# Reading a Helical Interface, One Edit at a Time

## How the starting design sits

The target is the mobilization protein from Enterococcus, or perhaps one domain of it. The binder is an 88-residue minibinder. Every structure and every outcome here comes from computer prediction; nothing has been measured in the laboratory.

Target sequence: MTRIVKPFDELRIRRFPYDKKVRLMKKAGDKSLNQYLYEHLIKLADTEEVVDVQYRMVQIQKETNEIMEANTKVLMEVKELLRYINGGD

Starting design: SEEEEERRRRILERIERILRALERQIARLARQNALNNAAGPRLRRLGPYISPGLQRRLEAAMEAVARKLRDNAEELRRVIAVLERLLA

The two are predicted to dock like this:
Amino acid sequence: MTRIVKPFDELRIRRFPYDKKVRLMKKAGDKSLNQYLYEHLIKLADTEEVVDVQYRMVQIQKETNEIMEANTKVLMEVKELLRYINGGD
Amino acid sequence: SEEEEERRRRILERIERILRALERQIARLARQNALNNAAGPRLRRLGPYISPGLQRRLEAAMEAVARKLRDNAEELRRVIAVLERLLA
């Protein structure tokens, strides 16, 4: 049977300054430090998704503009063809 | 006459080339529309993490792109219909 990788994993932070750890423990209050950090780290990861969404939207806008430029060229060809069919310039 | 037949043949060839180009552009528009529509659910999930002002601007940008894609596809389809009548 092939081992299945778990959907969850552990994060390990080594050499964290003790005074900052104590400060975070105080901010966690009734929550464990692990739970407090979990919630904040999830929010941080989701913030990186905001940047990715913005990047993808910019790429879509750029490609859309390129398509519209190409469409203009094709429509000019249609206009010229219709002129030729009708005996115009 | 033979000249008239050659002129007609050239016109038909050009119409077919233009139709293929228009079909390619419609496919490109459909791909961008699919990508733009996929961004909506992602943006909604991010709402709690971004300012309301930023969220509104991103949603407006998505809708503006959707309108551009829809309007262009409709225009190209109308042109295709005109050209297909010339082939009939």

The modelled binder lays two helices along a helical stretch of the target, from D46 to I85. Helix 1 of the binder runs from R7, beside the target's Y84, to Y49, beside the target's K43 and D46. Helix 2 covers the middle, from L58 on the target's Q54 and M57 to L83 on the target's V78.

Much of the contact is greasy: binder residues I11, I15, I18, L22 and L29 meet target residues such as I85, L81, V78, V74 and I67. Around this stripe, charged pairs join binder R14 to target E80, binder R28 to target E63, and binder R42 to target E49 and D52.

Each variant below changes the working design, the best one so far. Try to guess each answer before reading the result.

## Along helix 1 and across to helix 2

What happens with L35M and K68R together? In helix 1, L35 packs against the target's I60. In helix 2, K68 lies against the target's M68.

Result: predicted binding is improved, and both edits are carried forward. R68 keeps its contact with the target's M68 and adds a hydrogen bond to the target's N65, while M35 touches I60 and E63 only lightly. The new hydrogen bond may help, but the two edits are not separated. Nearby, binder Q32 now hydrogen-bonds to the target's T64 and to the backbone of I60.

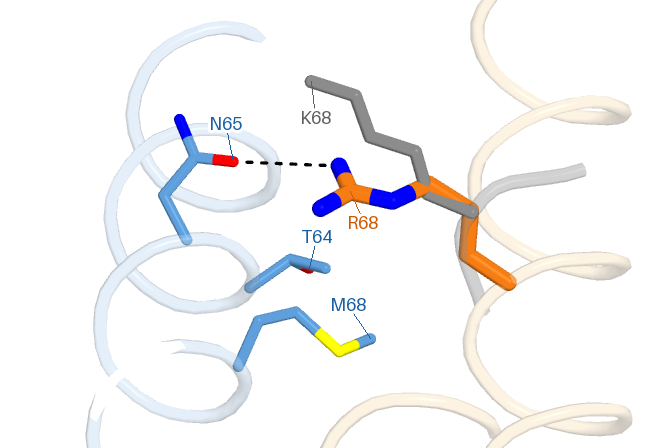
Close-up of K68R near target residues T64, N65 and M68, with the old side chain gray, the new one orange and the target's residues blue. Each close-up shows one of several predicted models, with close polar atoms joined by dashes; the description keeps to bonds found in a majority of the models.

Does it matter which branched greasy residue sits near the start of helix 1? The edit is I11L. I11 packs on the target's Y84 and I85.

Result: predicted binding is unchanged, so I11 stays. L11 meets the same two target residues. The two side chains are equally greasy and equal in size, which probably explains the tie, even though binder R7 loses its contacts with Y84 in this model.

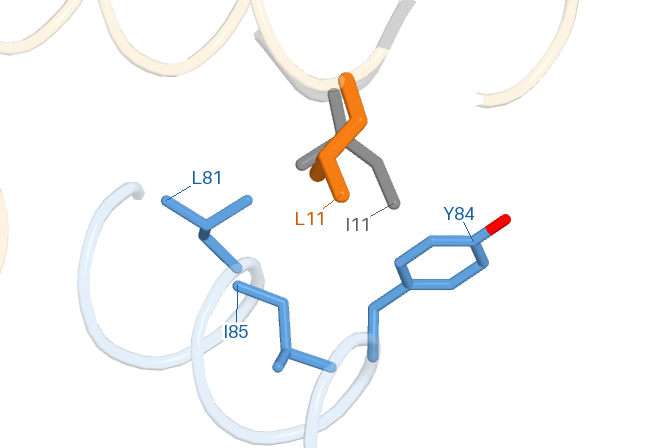
Close-up of I11L beside target residues L81, Y84 and I85, with the old binder laid onto the new pose.

Can more grease replace polar groups? This variant combines Q32L, N36M and L86A. In the working design, Q32 hydrogen-bonds to the target's T64 and the backbone of I60 and also packs on I67. N36 packs on the target's I60, and L86, near the end of helix 2, lightly touches the target's L82 and I85.

Result: the variant falls far behind in the prediction, and the working design is kept. The model no longer places the binder with confidence, so new contacts cannot be read. Leucine cannot make the hydrogen bonds of Q32, which may contribute, but no single edit can be blamed.

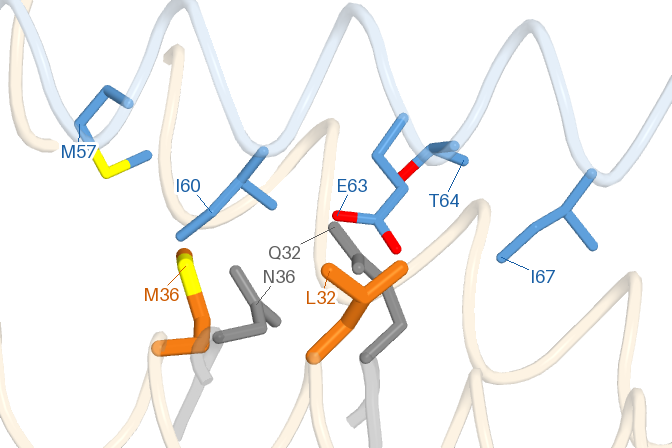
Close-up of Q32L and N36M near target residues M57, I60, E63, T64 and I67.

How does helix 2 take a proline? The edit is E75P. E75 only grazes the target's L75.

Result: predicted binding is strongly reduced, and the edit is dropped. P75 has no lasting contact with the target, and binder Q32 loses its hydrogen bonds to T64 and the backbone of I60. Since so little contact was at stake at position 75 itself, the likelier cause is proline's poor fit inside a helix.

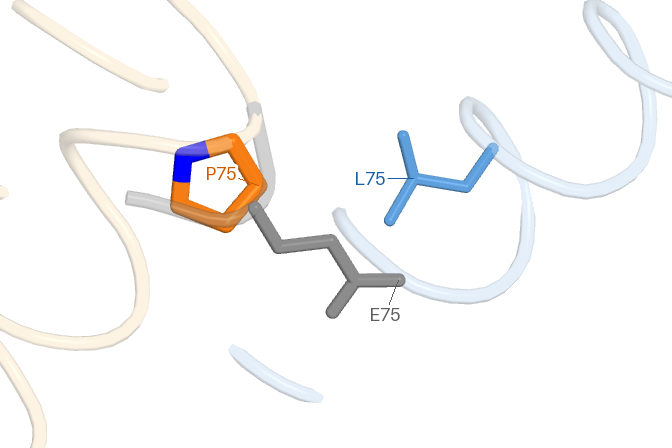
Close-up of E75P near target residue L75.

## The central stripe

What does swapping one greasy shape for another do in the middle of helix 1? The edit is I18L. I18 packs on the target's E77, V78 and L81.

Result: this variant comes out ahead in the prediction, and L18 joins the working design. The new residue touches the same three target residues, while a few contacts elsewhere, such as binder R45 with the target's E49, disappear. The contacts therefore do not explain the gain.

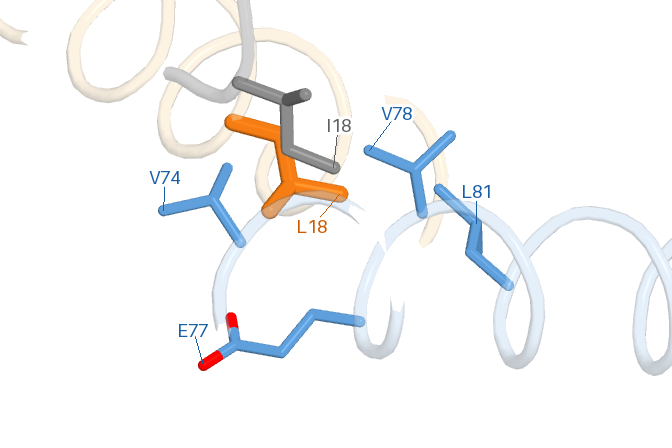
Close-up of I18L among target residues V74, E77, V78 and L81.

Is there room for a longer, positively charged residue further along helix 1? The edit is Q25R. Q25 packs on the target's N71.

Result: predicted binding drops by a wide margin, and Q25 is retained. R25 packs on the target's I67 instead, and the whole pose shifts: binder R7 and I11 lose the target's Y84, while binder R8 and L12 move onto I85. The contacts record this shift but do not show why it happens.

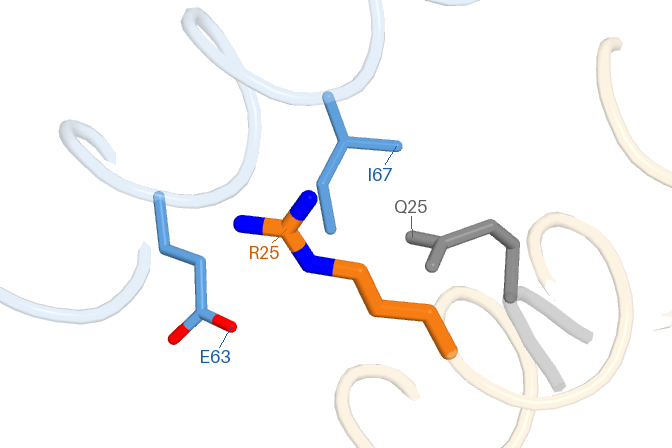
Close-up of Q25R near target residues E63 and I67, with the old binder laid onto the new pose.

Would an aromatic ring find a place in helix 2? The edit is N72Y. N72 packs on the target's M68.

Result: the variant ends up far behind in the prediction and is set aside. The model gives no placement it trusts, so there are no new contacts to report. Tyrosine is much bulkier than asparagine, and a lack of space is a reasonable inference.

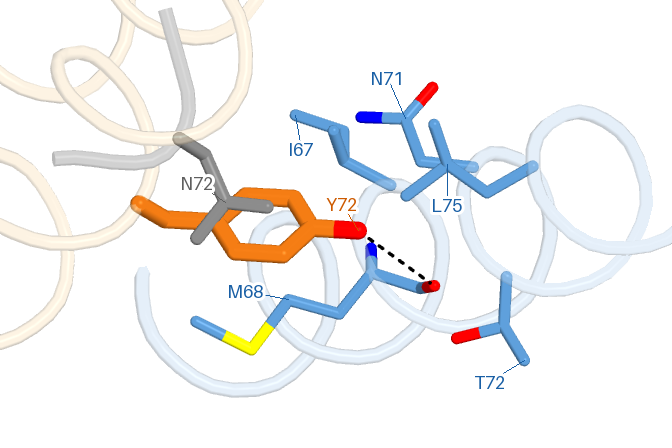
Close-up of N72Y near target residues I67, M68, N71, T72 and L75.

What if three neighbouring positions change at once? The edits are L18I, A21Q and V79I. L18 packs on the target's E77, V78 and L81; A21 on the target's V74; and V79, in helix 2, on the target's L75 and V78.

Result: predicted binding is heavily reduced, and none of the edits is kept. The placement is too uncertain for contacts to be read. A21Q brings a longer, polar side chain to a greasy spot, which may hurt, but the edits were not tested apart. Isoleucine at position 18 was also present in earlier, confidently placed designs.

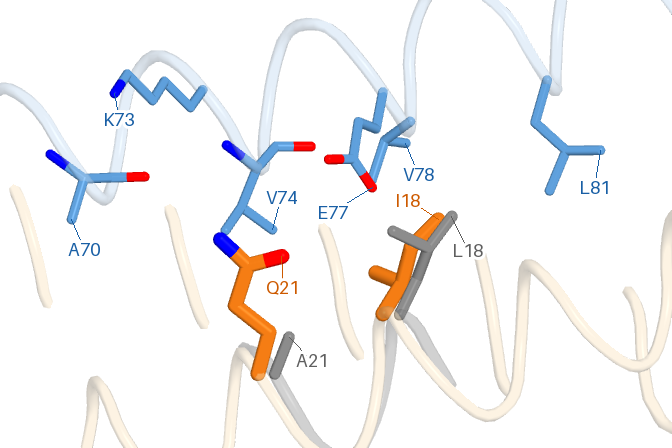
Close-up of L18I and A21Q near target residues A70, K73, V74, E77, V78 and L81, with the variant laid onto the earlier design's pose.

## The far end of helix 1 and its neighbours

Can grease and charge trade places? This variant carries R14I, L46E and E75Q. R14 packs on the target's L81, L46 packs on the target's E49, V50 and V53, and E75 brushes the target's L75.

Result: the variant is far behind in the prediction, and the working design stands. The binder adopts a different pose in which none of the three new residues holds a lasting target contact. L46E would place a negative charge beside the target's E49, a plausible source of repulsion, though the other two edits may share the blame.

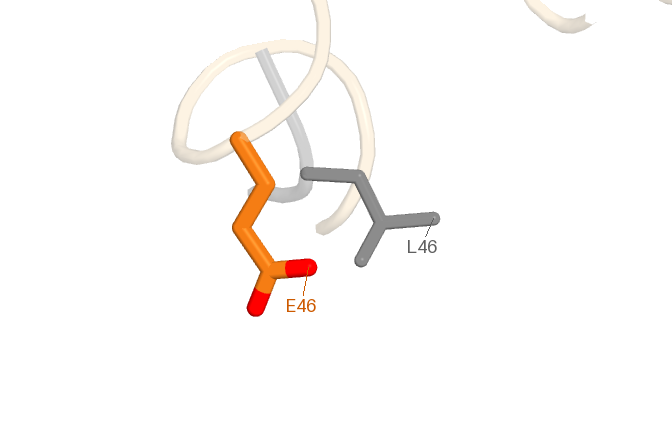
Close-up of L46E with the old binder laid onto the new pose, where no target residue is close enough to be drawn.

How much does the side chain at position 35 contribute? The edit is M35A. M35 lightly touches the target's I60 and E63.

Result: predicted binding is unchanged, and M35 remains. A35 makes similarly light contact, now with the target's R56 and I60. Little contact was there to lose, which probably accounts for the tie.

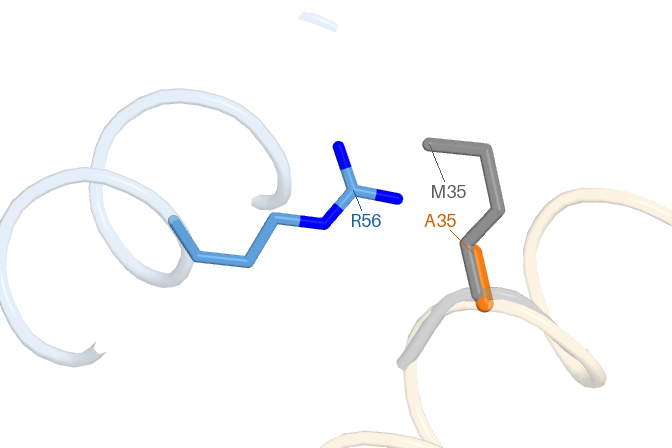
Close-up of M35A near target residue R56, with the old binder laid onto the new pose.

What follows from L46V, V65Q and L76Y in one variant? L46 packs on the target's E49, V50 and V53. In helix 2, V65 lightly touches the target's I60, Q61 and T64, and L76 packs on the target's L75.

Result: predicted binding is cut sharply, and all three edits are discarded. With no reliable placement, there are no new contacts to compare. The variant pairs a smaller greasy residue with a polar one and a bulky aromatic one, and nothing here shows which does the harm.

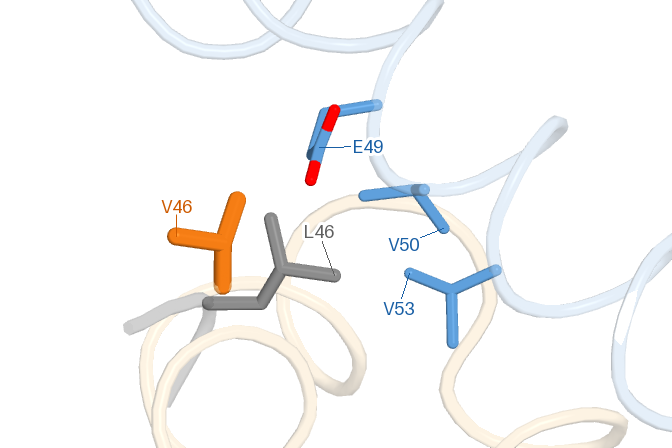
Close-up of L46V near target residues E49, V50 and V53, with the variant laid onto the earlier design's pose.

Can the far end of helix 1 be repacked? The edits are A39V, L46I and Y49L. A39 barely reaches the target's M57, L46 packs on the target's E49, V50 and V53, and Y49 lightly touches the target's K43 and D46.

Result: the variant moves ahead in the prediction, and all three edits enter the working design. V39 now packs on M57, I46 keeps its three partners, and L49 packs on D46 and V50. Binder Q32 gains a hydrogen bond to the target's E63, while binder R42 loses its salt bridge with D52. Fuller greasy contact is the likely reason, but the edits share the credit.

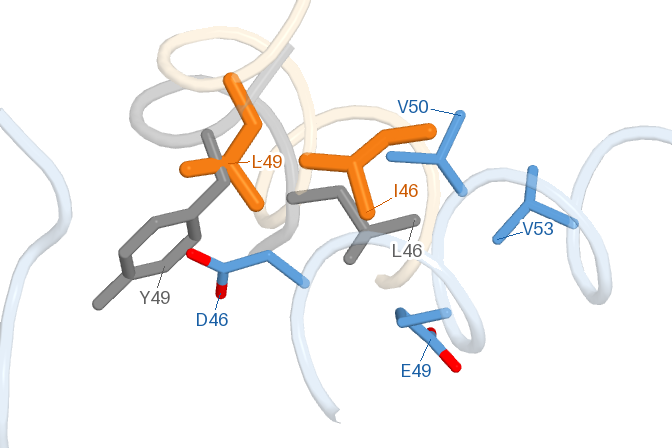
Close-up of L46I and Y49L near target residues D46, E49, V50 and V53.

## Positions 25, 35 and 58, and the end of helix 2

Does a positive charge at position 35 pair well with a larger greasy residue at 65? The edits are M35K and V65I. M35 lightly touches the target's R56, I60 and E63, and V65 lightly touches the target's I60, Q61 and T64.

Result: predicted binding holds level, so neither edit is adopted. K35 forms a salt bridge with the target's E63 but also lies near the positive R56, and I65 packs on I60 and Q61. The attraction and repulsion at K35 may offset each other.

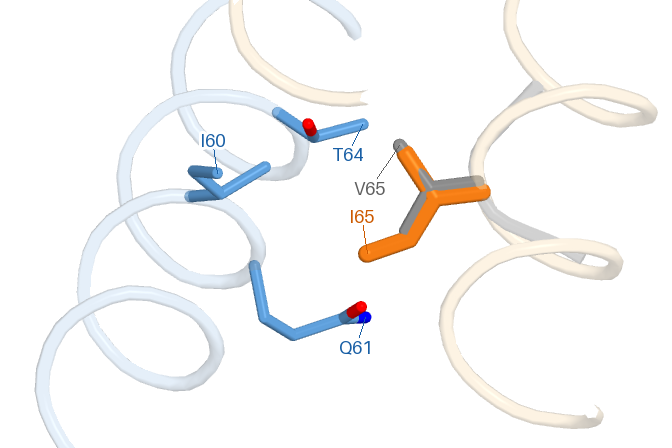
Close-up of V65I near target residues I60, Q61 and T64.

Can helix 2 carry two more arginines? The edits are E75R and L86R. E75 grazes the target's L75, while L86 lightly touches the target's L82 and I85.

Result: there is no real change in predicted binding, and the working design stays as it is. R75 packs on L75, and R86 lightly touches the target's I85 and N86. Both positions made only light contact before, which may be why the edits matter little.

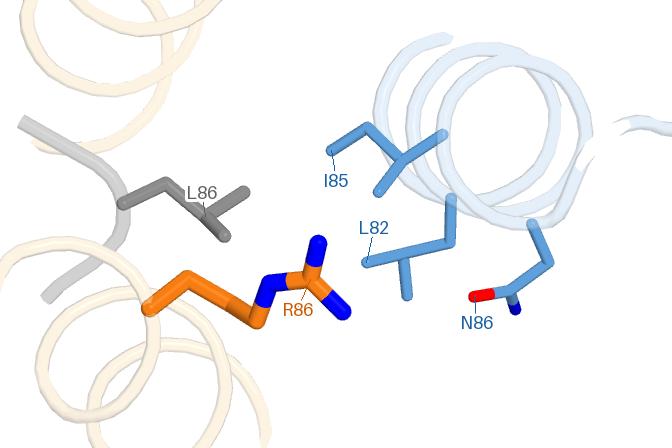
Close-up of L86R near target residues L82, I85 and N86.

What do Q25R, L58K and V82H do together? Q25 packs on the target's N71, L58 packs on the target's Q54 and M57, and V82 has no lasting target contact.

Result: the variant lands far behind in the prediction and is rejected. The model cannot place it reliably, so its contacts are unknown. L58K puts a charge where a greasy residue meets M57, a likely problem, but this variant alone cannot show which edit matters.

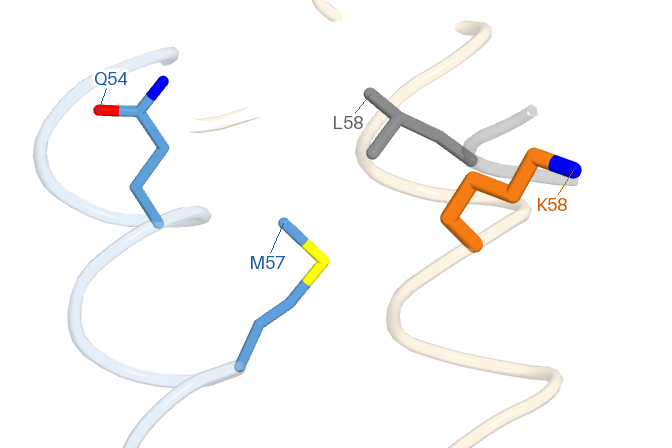
Close-up of L58K near target residues Q54 and M57.

What does lysine at position 35 do by itself? The edit is M35K, and M35 still makes only light contact with the target's R56, I60 and E63.

Result: predicted binding is unchanged, and M35 stays. K35 again forms a salt bridge with E63 and again sits close to R56, so a balance of opposing charge effects remains a fair inference.

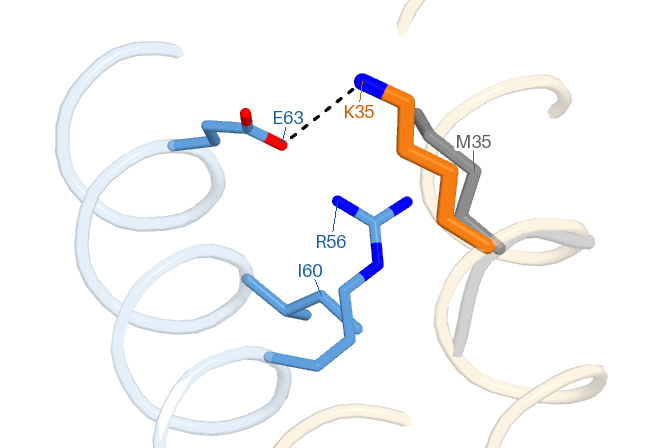
Close-up of M35K near target residues R56, I60 and E63.

And lysine at position 58 by itself? The edit is L58K, at the residue that packs on the target's Q54 and M57.

Result: predicted binding is strongly reduced, and L58 is kept. The model again loses a dependable placement. This edit is enough to cause a large loss alone, probably because a charged group replaces a greasy one against M57.

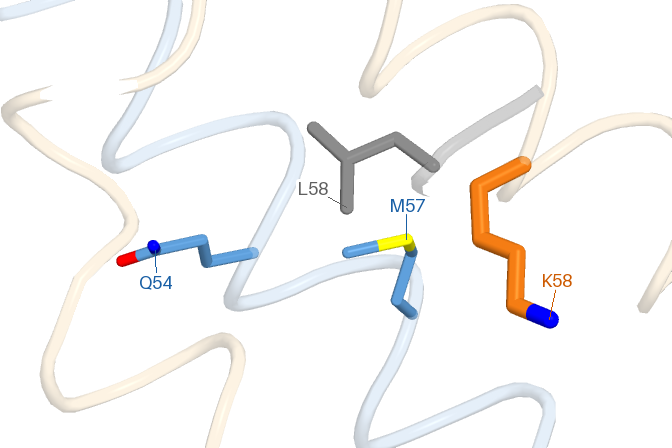
Close-up of L58K near target residues Q54 and M57.

What if the charges along helix 1 are rearranged? The edits are Q25R, M35K and R42A. Q25 packs on the target's N71, M35 makes its usual light contacts, and R42 forms a salt bridge with the target's E49 and packs on V53.

Result: predicted binding stays about the same, and the working design is not replaced. R25 hydrogen-bonds to N71 and packs on N71 and V74, K35 forms a salt bridge with E63, and A42 keeps only light contacts. The new polar contacts may make up for the lost salt bridge, though the edits are not separated.

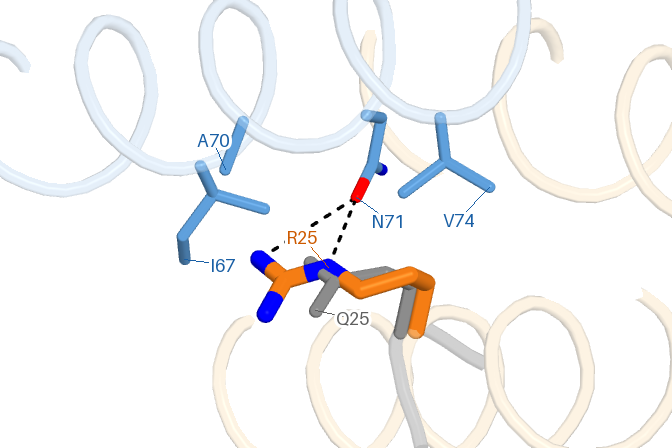
Close-up of Q25R near target residues I67, A70, N71 and V74.

## The final design

The best design overall is the one that gained L35M and K68R, then I18L, then A39V, L46I and Y49L. Its predicted binding is far better than that of the starting design, and the model places it with confidence.

Final design: SEEEEERRRRILERIERLLRALERQIARLARQNAMNNAVGPRLRRIGPLISPGLQRRLEAAMEAVARRLRDNAEELRRVIAVLERLLA

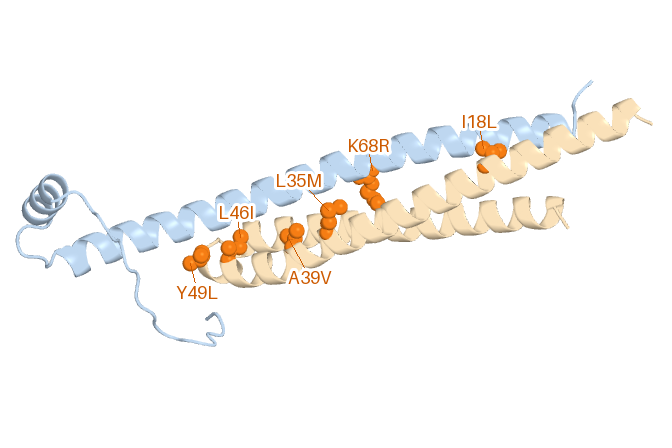
The whole final complex, with the target pale blue, the binder pale orange and the side chains that differ from the start shown as orange spheres.

## What this target wants from a binder

The predictions favor a continuous greasy stripe along helix 1. Position 11 accepts isoleucine or leucine equally, while position 18 does better with leucine. Near the far end, valine at 39, isoleucine at 46 and leucine at 49 are favored as a set, against the target's M57, V50 and V53. In helix 2, leucine at 58 is the clearest requirement: lysine there is costly even alone.

Polar groups belong beside this stripe. Q32 reaches the target's T64, E63 and the backbone of I60, and R68 reaches N65. Replacing Q32 with leucine was tried only alongside other edits, so its own cost is uncertain. R42 pairs with the target's E49, but its loss was tolerated when positions 25 and 35 changed too.

Position 35 is forgiving: methionine, alanine and lysine score alike. Position 25 depends on its surroundings, since arginine was harmful alone in an earlier design yet tolerated later with two other edits.

The predictions advise against proline at 75 and tyrosine at 72. They also give reason for caution about glutamate at 46, close to the target's E49, and glutamine at 21, although neither was tested alone.